# Fitting a minibinder to a BrnT family toxin

An asparagine sits among the greasy side chains of one helix of our target, a BrnT family toxin from Acidobacteriaceae, offering hydrogen bonds on a largely nonpolar surface. The starting design, an 85-residue minibinder, laid two helices against this region. All structures and binding effects here were computed, and none has been tested experimentally.

Target sequence: MLVSSIAGVLNSAAANIYNVYTLRGQMNAVFLYHGQQFTWDLEKAATNLAKHGVAFEHACEVFFDPFVRIEDGGTDEEQREAAIGLTEDWNVLYVIHLMREGETIRIVSARIATAQERRRYEDE

Starting binder: SPNLTFDQEVPTKPEDFDQFLIDVTLEMSEVIVEIKKLLKMLEEGEGDKEEVEKEIEELADLLQEDMAKSKEVQEKVKEVDAAAQ

Folding the sequences together gives this model.
């Protein structure tokens, strides 16, 4: 059946991706989306997906929400910012990121926004 | 919109292996996301069932091609690492 064969292919692909990580641990992705360059650590993307259910490729959509809210993401050496915004399939995400040289956005983490964060997105 | 047209040939120069593995892993991740979105459409009864199933099969074929290229480069990386001892 189509569904059972797809599950096998998906499982094999996930294992393949894991093997790349174990072979070359600290690799960075470079991803171009609507003319904007994004980067992230491959291991962090994998753990973020497992922990929060959010792929960084999906999180990129938030930066094209005309109503995206940019806030201070915390105090650290990397000067993180938080983007609260809507994806194409109507999820409000909270995306921690850094601005790198050349206007590249580095994604650090992504998750579904909390109720309080969603209210800030929806409010003034 | 995912970028689903990865068509790079397997590199032969060791300095290109790492970037290829990054690129093919990104493509595979995008294809996995798209397949899961299409499977959700089937579950919810959205769209033309036959067209959605055909797209899933095409994406699964692409994913298998990417896996084969990734495996080949992973083996080349292992050979280079072993020779560097």

That asparagine was target N16. A script chose substitutions in the binder, making each variant from the running best, which was replaced only when a variant improved on it.

## Along the target's helix

In the presence of I22W+V77Y, predicted binding was diminished. Binder I22 had rested on target M27 and L42, whereas the tryptophan met Y21 and R24. Binder Y77 traded target R24 for L23, M27 and a hydrogen bond to the N28 backbone. The binder shifted and its L26 lost target A29 and W40, suggesting that the added bulk did not fit the original arrangement.

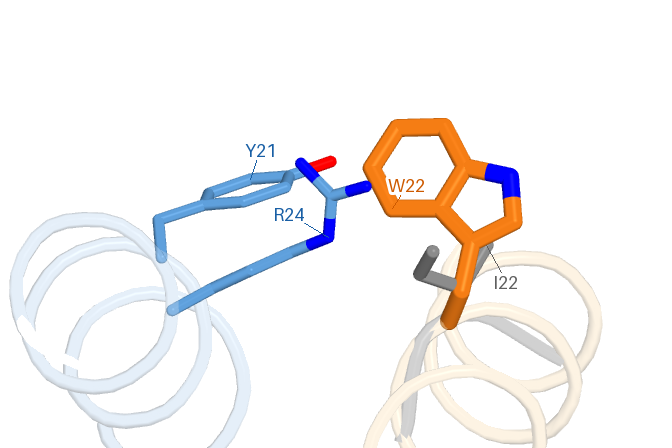
I22W near target Y21 and R24, with the old binder laid onto the new pose; old side chains are gray, new ones orange and target residues blue. In every panel, a dashed line is a polar contact in that particular model; the text goes by what most predictions agree on, which may be fewer bonds.

Next came S1V+M28F+K71M, and modelled affinity worsened. Binder M28 had spanned target A13, N16 and I17, but phenylalanine missed A13, and binder M67 lost its backbone hydrogen bond to N16. Binder V1 and M71 only grazed the target. A rigid ring may suit this spot less than flexible methionine, though that substitution was never tried alone.

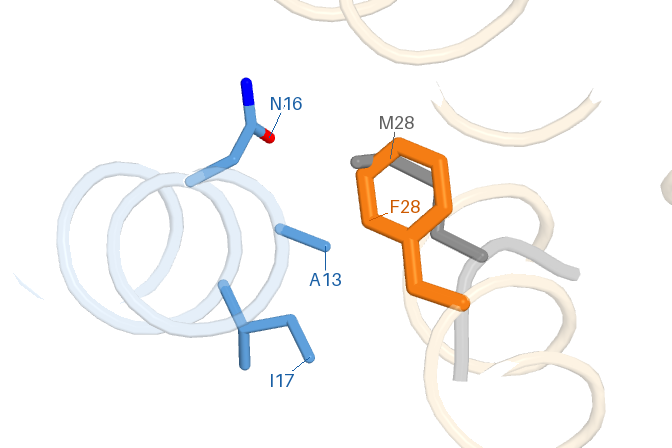
M28F beside target A13, N16 and I17.

## Around the target's strands and nearby helices

With P2I+E30S+E53D, predicted binding went up, giving a new running best. Binder positions 2 and 53 had no lasting target contact before or after, and serine merely brushed target F31 and E57 where glutamate had leaned on F31. Removing a negative charge near target E57 may have helped, but the contacts offer no clear explanation.

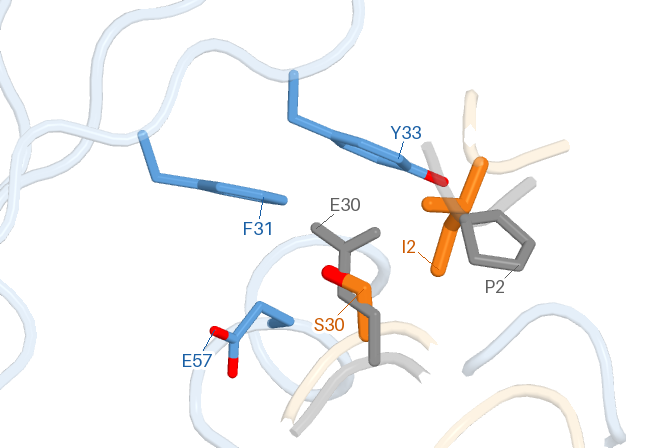
E30S and P2I with target F31, Y33 and E57.

In the presence of S29M+S30L, modelled binding was enhanced, and both were carried forward. Binder S29 had touched target E57, while methionine reached a hydrophobic patch of I17, A45, A46 and L49. Binder L30 lay against target E57 and H58, and binder I2 now met F31 and E57. Burying more nonpolar surface plausibly outweighed the loss of binder K37's salt bridges to target E61 and E88.

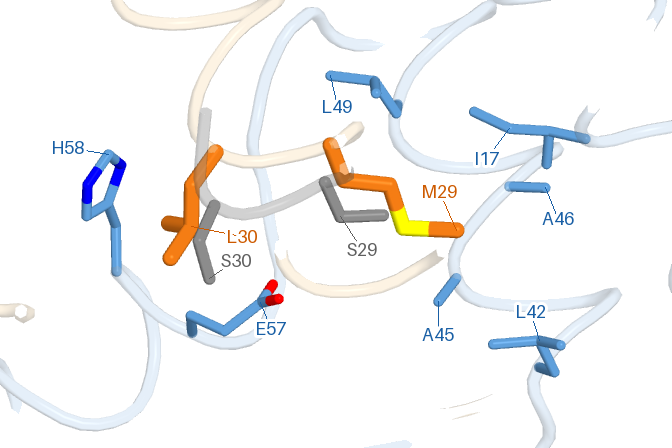
S29M and S30L among target I17, L42, A45, A46, L49, E57 and H58.

## The binder's first helix and its surroundings

For L21V, predicted affinity worsened sharply. Valine still touched target V20, as leucine had, although binder K36 lost target L10. The contacts say little about so large a drop, but valine's shorter reach and weaker preference for helices could both matter.

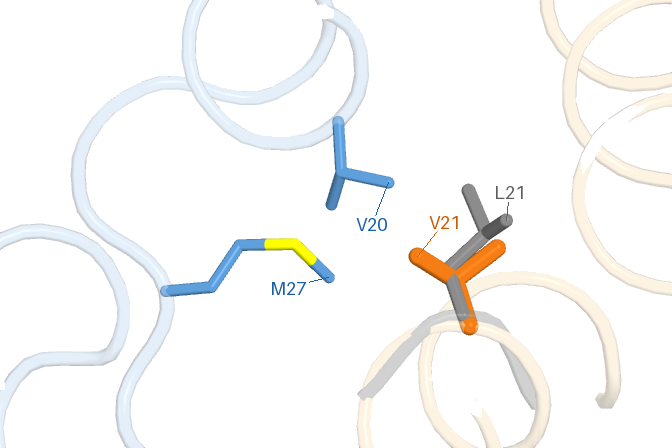
L21V next to target V20 and M27.

With V10P, modelled binding stayed about the same. Neither residue held a contact with the target from this binder loop, and the running best kept valine.

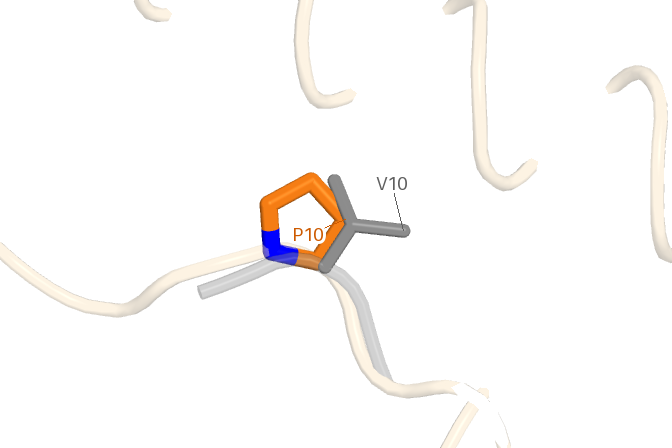
V10P, with no target residue near enough to draw.

In the presence of L39I+S70P, predicted binding was greatly diminished. Binder L39 had touched target I6 and binder S70 had hydrogen bonded to N16, but the variant could not be placed reliably. Proline is the likelier culprit, since it removes the hydroxyl and interrupts the backbone hydrogen bonding of the second helix.

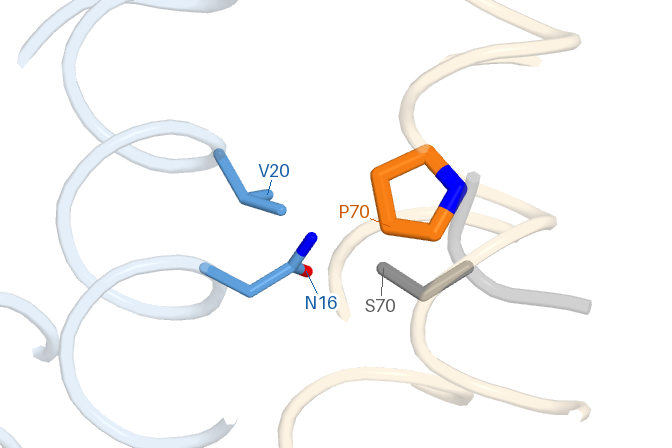
S70P with target N16 and V20.

E27D improved modelled affinity and joined the running best. The binder's glutamate had skimmed target E57, whereas the shorter aspartate made no persistent contact. Drawing one negative charge back from another may have eased repulsion. The binder's own E57 also lost contact with target M1.

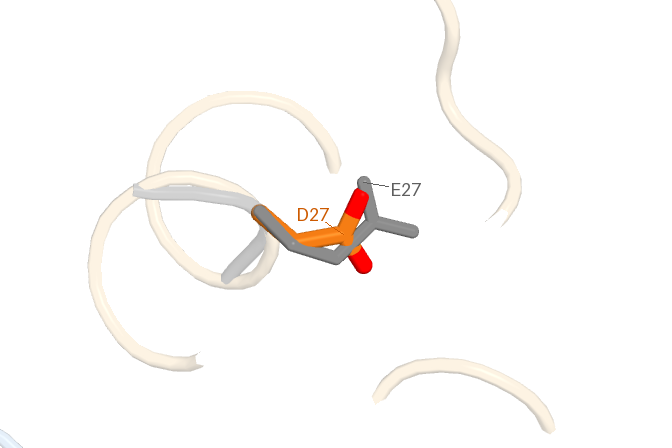
E27D, with no target residue close enough to show.

With L21I+L30K+D81W, predicted binding went far down. The substitutions replaced the binder residues that touched target V20, rested on E57 and H58, and formed a salt bridge with R24, respectively. No dependable binding arrangement emerged, so their effects could not be separated.

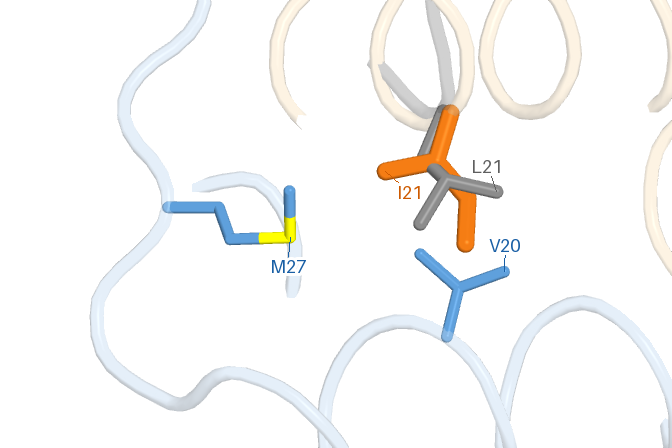
L21I near target V20 and M27, with the variant laid onto the earlier design's pose.

In the presence of D18G+I22L+I56V, modelled binding was much weaker. Glycine gave up binder D18's salt bridge to target R24, and leucine lost I22's hold on target M27 and A29, while binder V56 still reached target I6. The binder moved, and its I2 left target Y33, E57 and H58. Losing two neighboring anchors probably loosened the fit, and glycine may also have destabilized the helix.

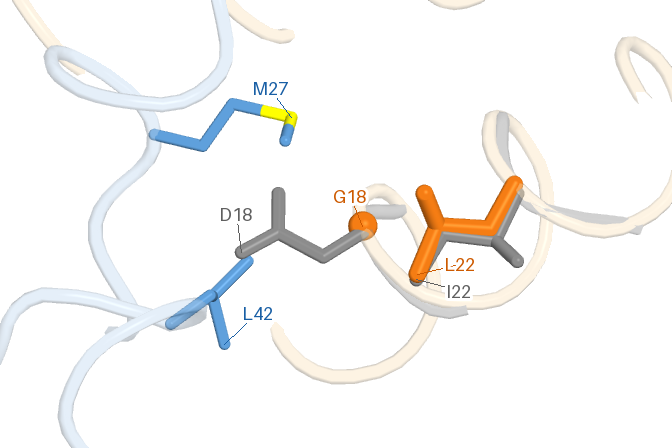
D18G and I22L near target M27 and L42, with the old binder laid onto the new pose.

## The second helix and the N-terminal loop

L63M+M67L+Q74L roughly maintained predicted affinity and was not adopted. Binder M63 kept target V9 and A13. Binder L67 retained target S12 and N16 but lost A13, and binder L74 retained V20 but lost L23. The hydrogen bonds from both positions to target N16 disappeared, suggesting that nonpolar packing could stand in for them in this combination.

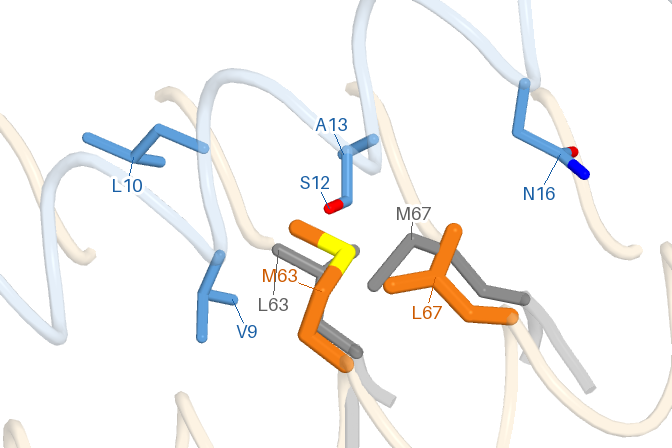
M67L and L63M along target V9, L10, S12, A13 and N16.

With I2K+D81W, modelled binding fell steeply. Binder I2 had by now settled among target F31, Y33, E57 and H58, and lysine held none of them. Tryptophan gave up binder D81's salt bridge to target R24 and found no new partner. Either loss could have been costly, since aromatic rings suit a nonpolar neighbor and arginine an acidic one.

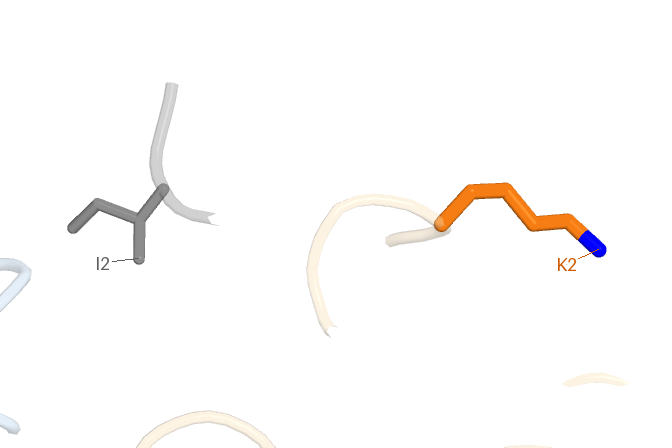
I2K, with the old binder laid onto the new pose and no target residue in drawing range.

In the presence of I35Y+M67L+V77Y, predicted binding was strongly diminished. Binder Y35 added target I6 to its L10 contact, Y77 added a hydrogen bond to target R24, and L67 kept its packing but lost the backbone bond to N16. Meanwhile, binder M28 lost target N16 and I17, and binder K36 lost L10. M67L had been tolerated in another combination, so suspicion falls on the tyrosines, whose bulk may have disturbed neighboring contacts.

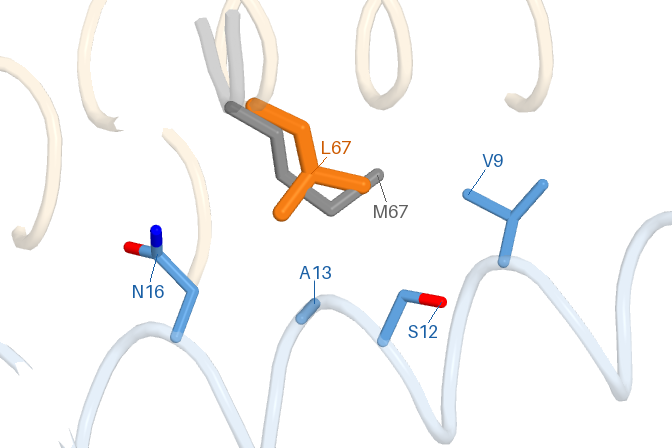
M67L beside target V9, S12, A13 and N16.

For I2P+L30R+Q74M, modelled affinity worsened greatly. Binder P2 and R30 both lost their contacts, including those with target E57 and H58. Binder M74 kept target V20 and L23 and exchanged the N16 hydrogen bond for contact with N19. That bond had seemed dispensable earlier, which points toward the losses at positions 2 and 30.

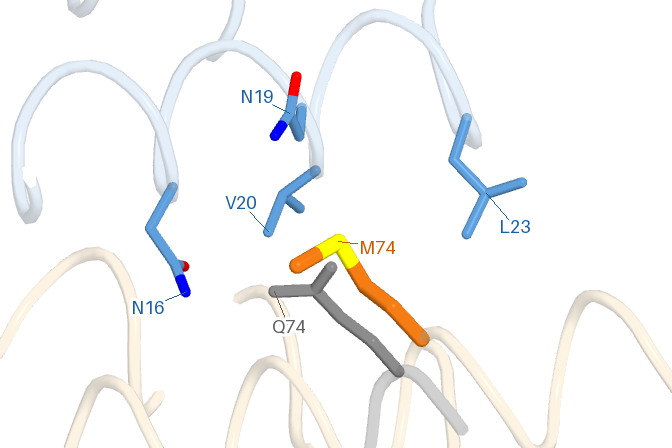
Q74M with target N16, N19, V20 and L23.

## The aromatic patch and the helix face

With L26K+L30V, predicted binding dropped a long way. Lysine kept target A29 and hydrogen bonded to the target's V30 backbone, but lost L26's contacts with W40 and E57. Valine reached target E57 but no longer H58, and binder I2 lost Y33. One new hydrogen bond apparently could not repay the lost packing.

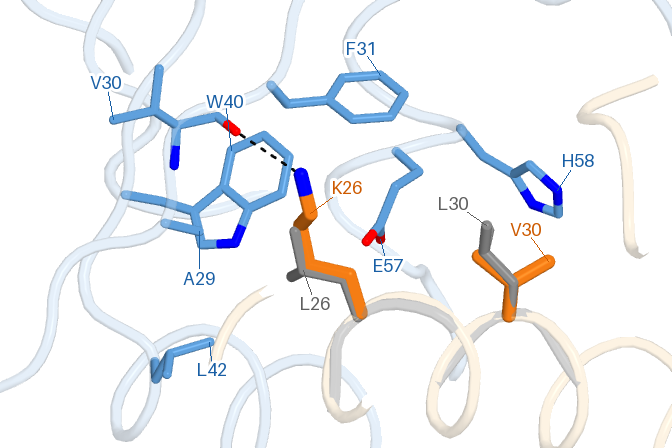
L26K and L30V among target A29, V30, F31, W40, L42, E57 and H58.

In the presence of L30K+M67I+Q74M, modelled binding was markedly reduced. Binder K30 touched target E57 without forming a salt bridge and lost H58, while binder I2 slipped off Y33 and E57. Binder I67 and M74 both let go of target N16, although M74 gained N19. Weakening two regions together may explain the size of the drop.

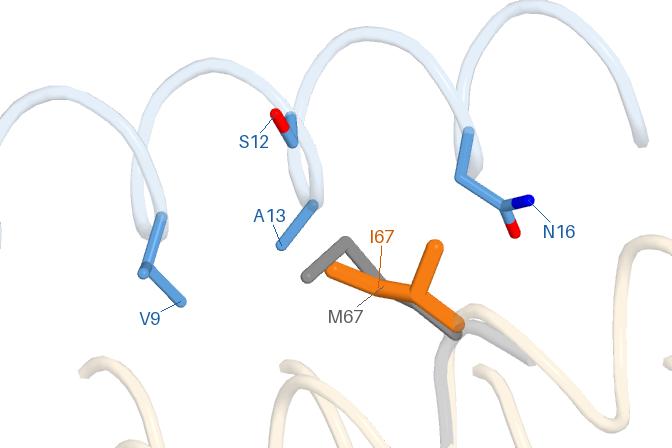
M67I beside target V9, S12, A13 and N16.

I2T+L26M+M67W made predicted affinity much worse. Threonine lost all of binder I2's contacts. Binder M26 kept target A29 and W40 and swapped E57 for F31, while binder W67 lost target A13 but gained a hydrogen bond to the S12 backbone. The loss at position 2 fits the earlier pattern, though any of the three could have contributed.

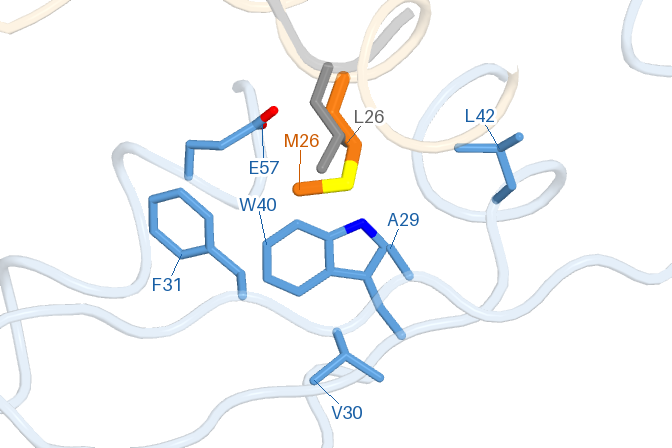
L26M with target A29, V30, F31, W40, L42 and E57.

## What this target wants

The best design overall carried P2I+E27D+S29M+E30L+E53D. It was predicted to bind far better than the starting design, with a confidently modelled interface.

Final binder: SINLTFDQEVPTKPEDFDQFLIDVTLDMMLVIVEIKKLLKMLEEGEGDKEEVDKEIEELADLLQEDMAKSKEVQEKVKEVDAAAQ

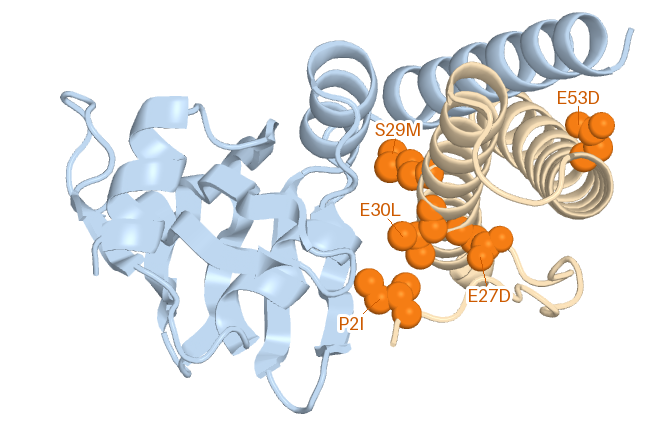
The final complex, with the target pale blue, the binder pale orange and side chains that differ from the start shown as orange spheres.

The predictions favor well-fitted nonpolar side chains on the binder: methionine at 29 for the patch around target L49, leucine at 30 against E57 and H58, and isoleucine at 2 against F31 and Y33. They also favor retaining binder L21 on target V20, I22 on M27, L26 on W40 and M28 along the target's helix. Of these, only position 21 was changed alone, so the other preferences are inferred from combinations.

Among polar residues, the models favor aspartate over glutamate at binder 27, and are consistent with keeping binder D18 and D81 paired with target R24 and S70 bonded to N16. Binder positions 63, 67 and 74 accepted one set of nonpolar replacements at little predicted cost.

The predictions argue against valine at binder 21 and, less directly, against proline within the second helix, large rings at 22, 28, 35, 77 or 81, and positive charges at 2, 26 or 30. Even beside the acidic target E57, they favor close nonpolar packing over an added opposite charge.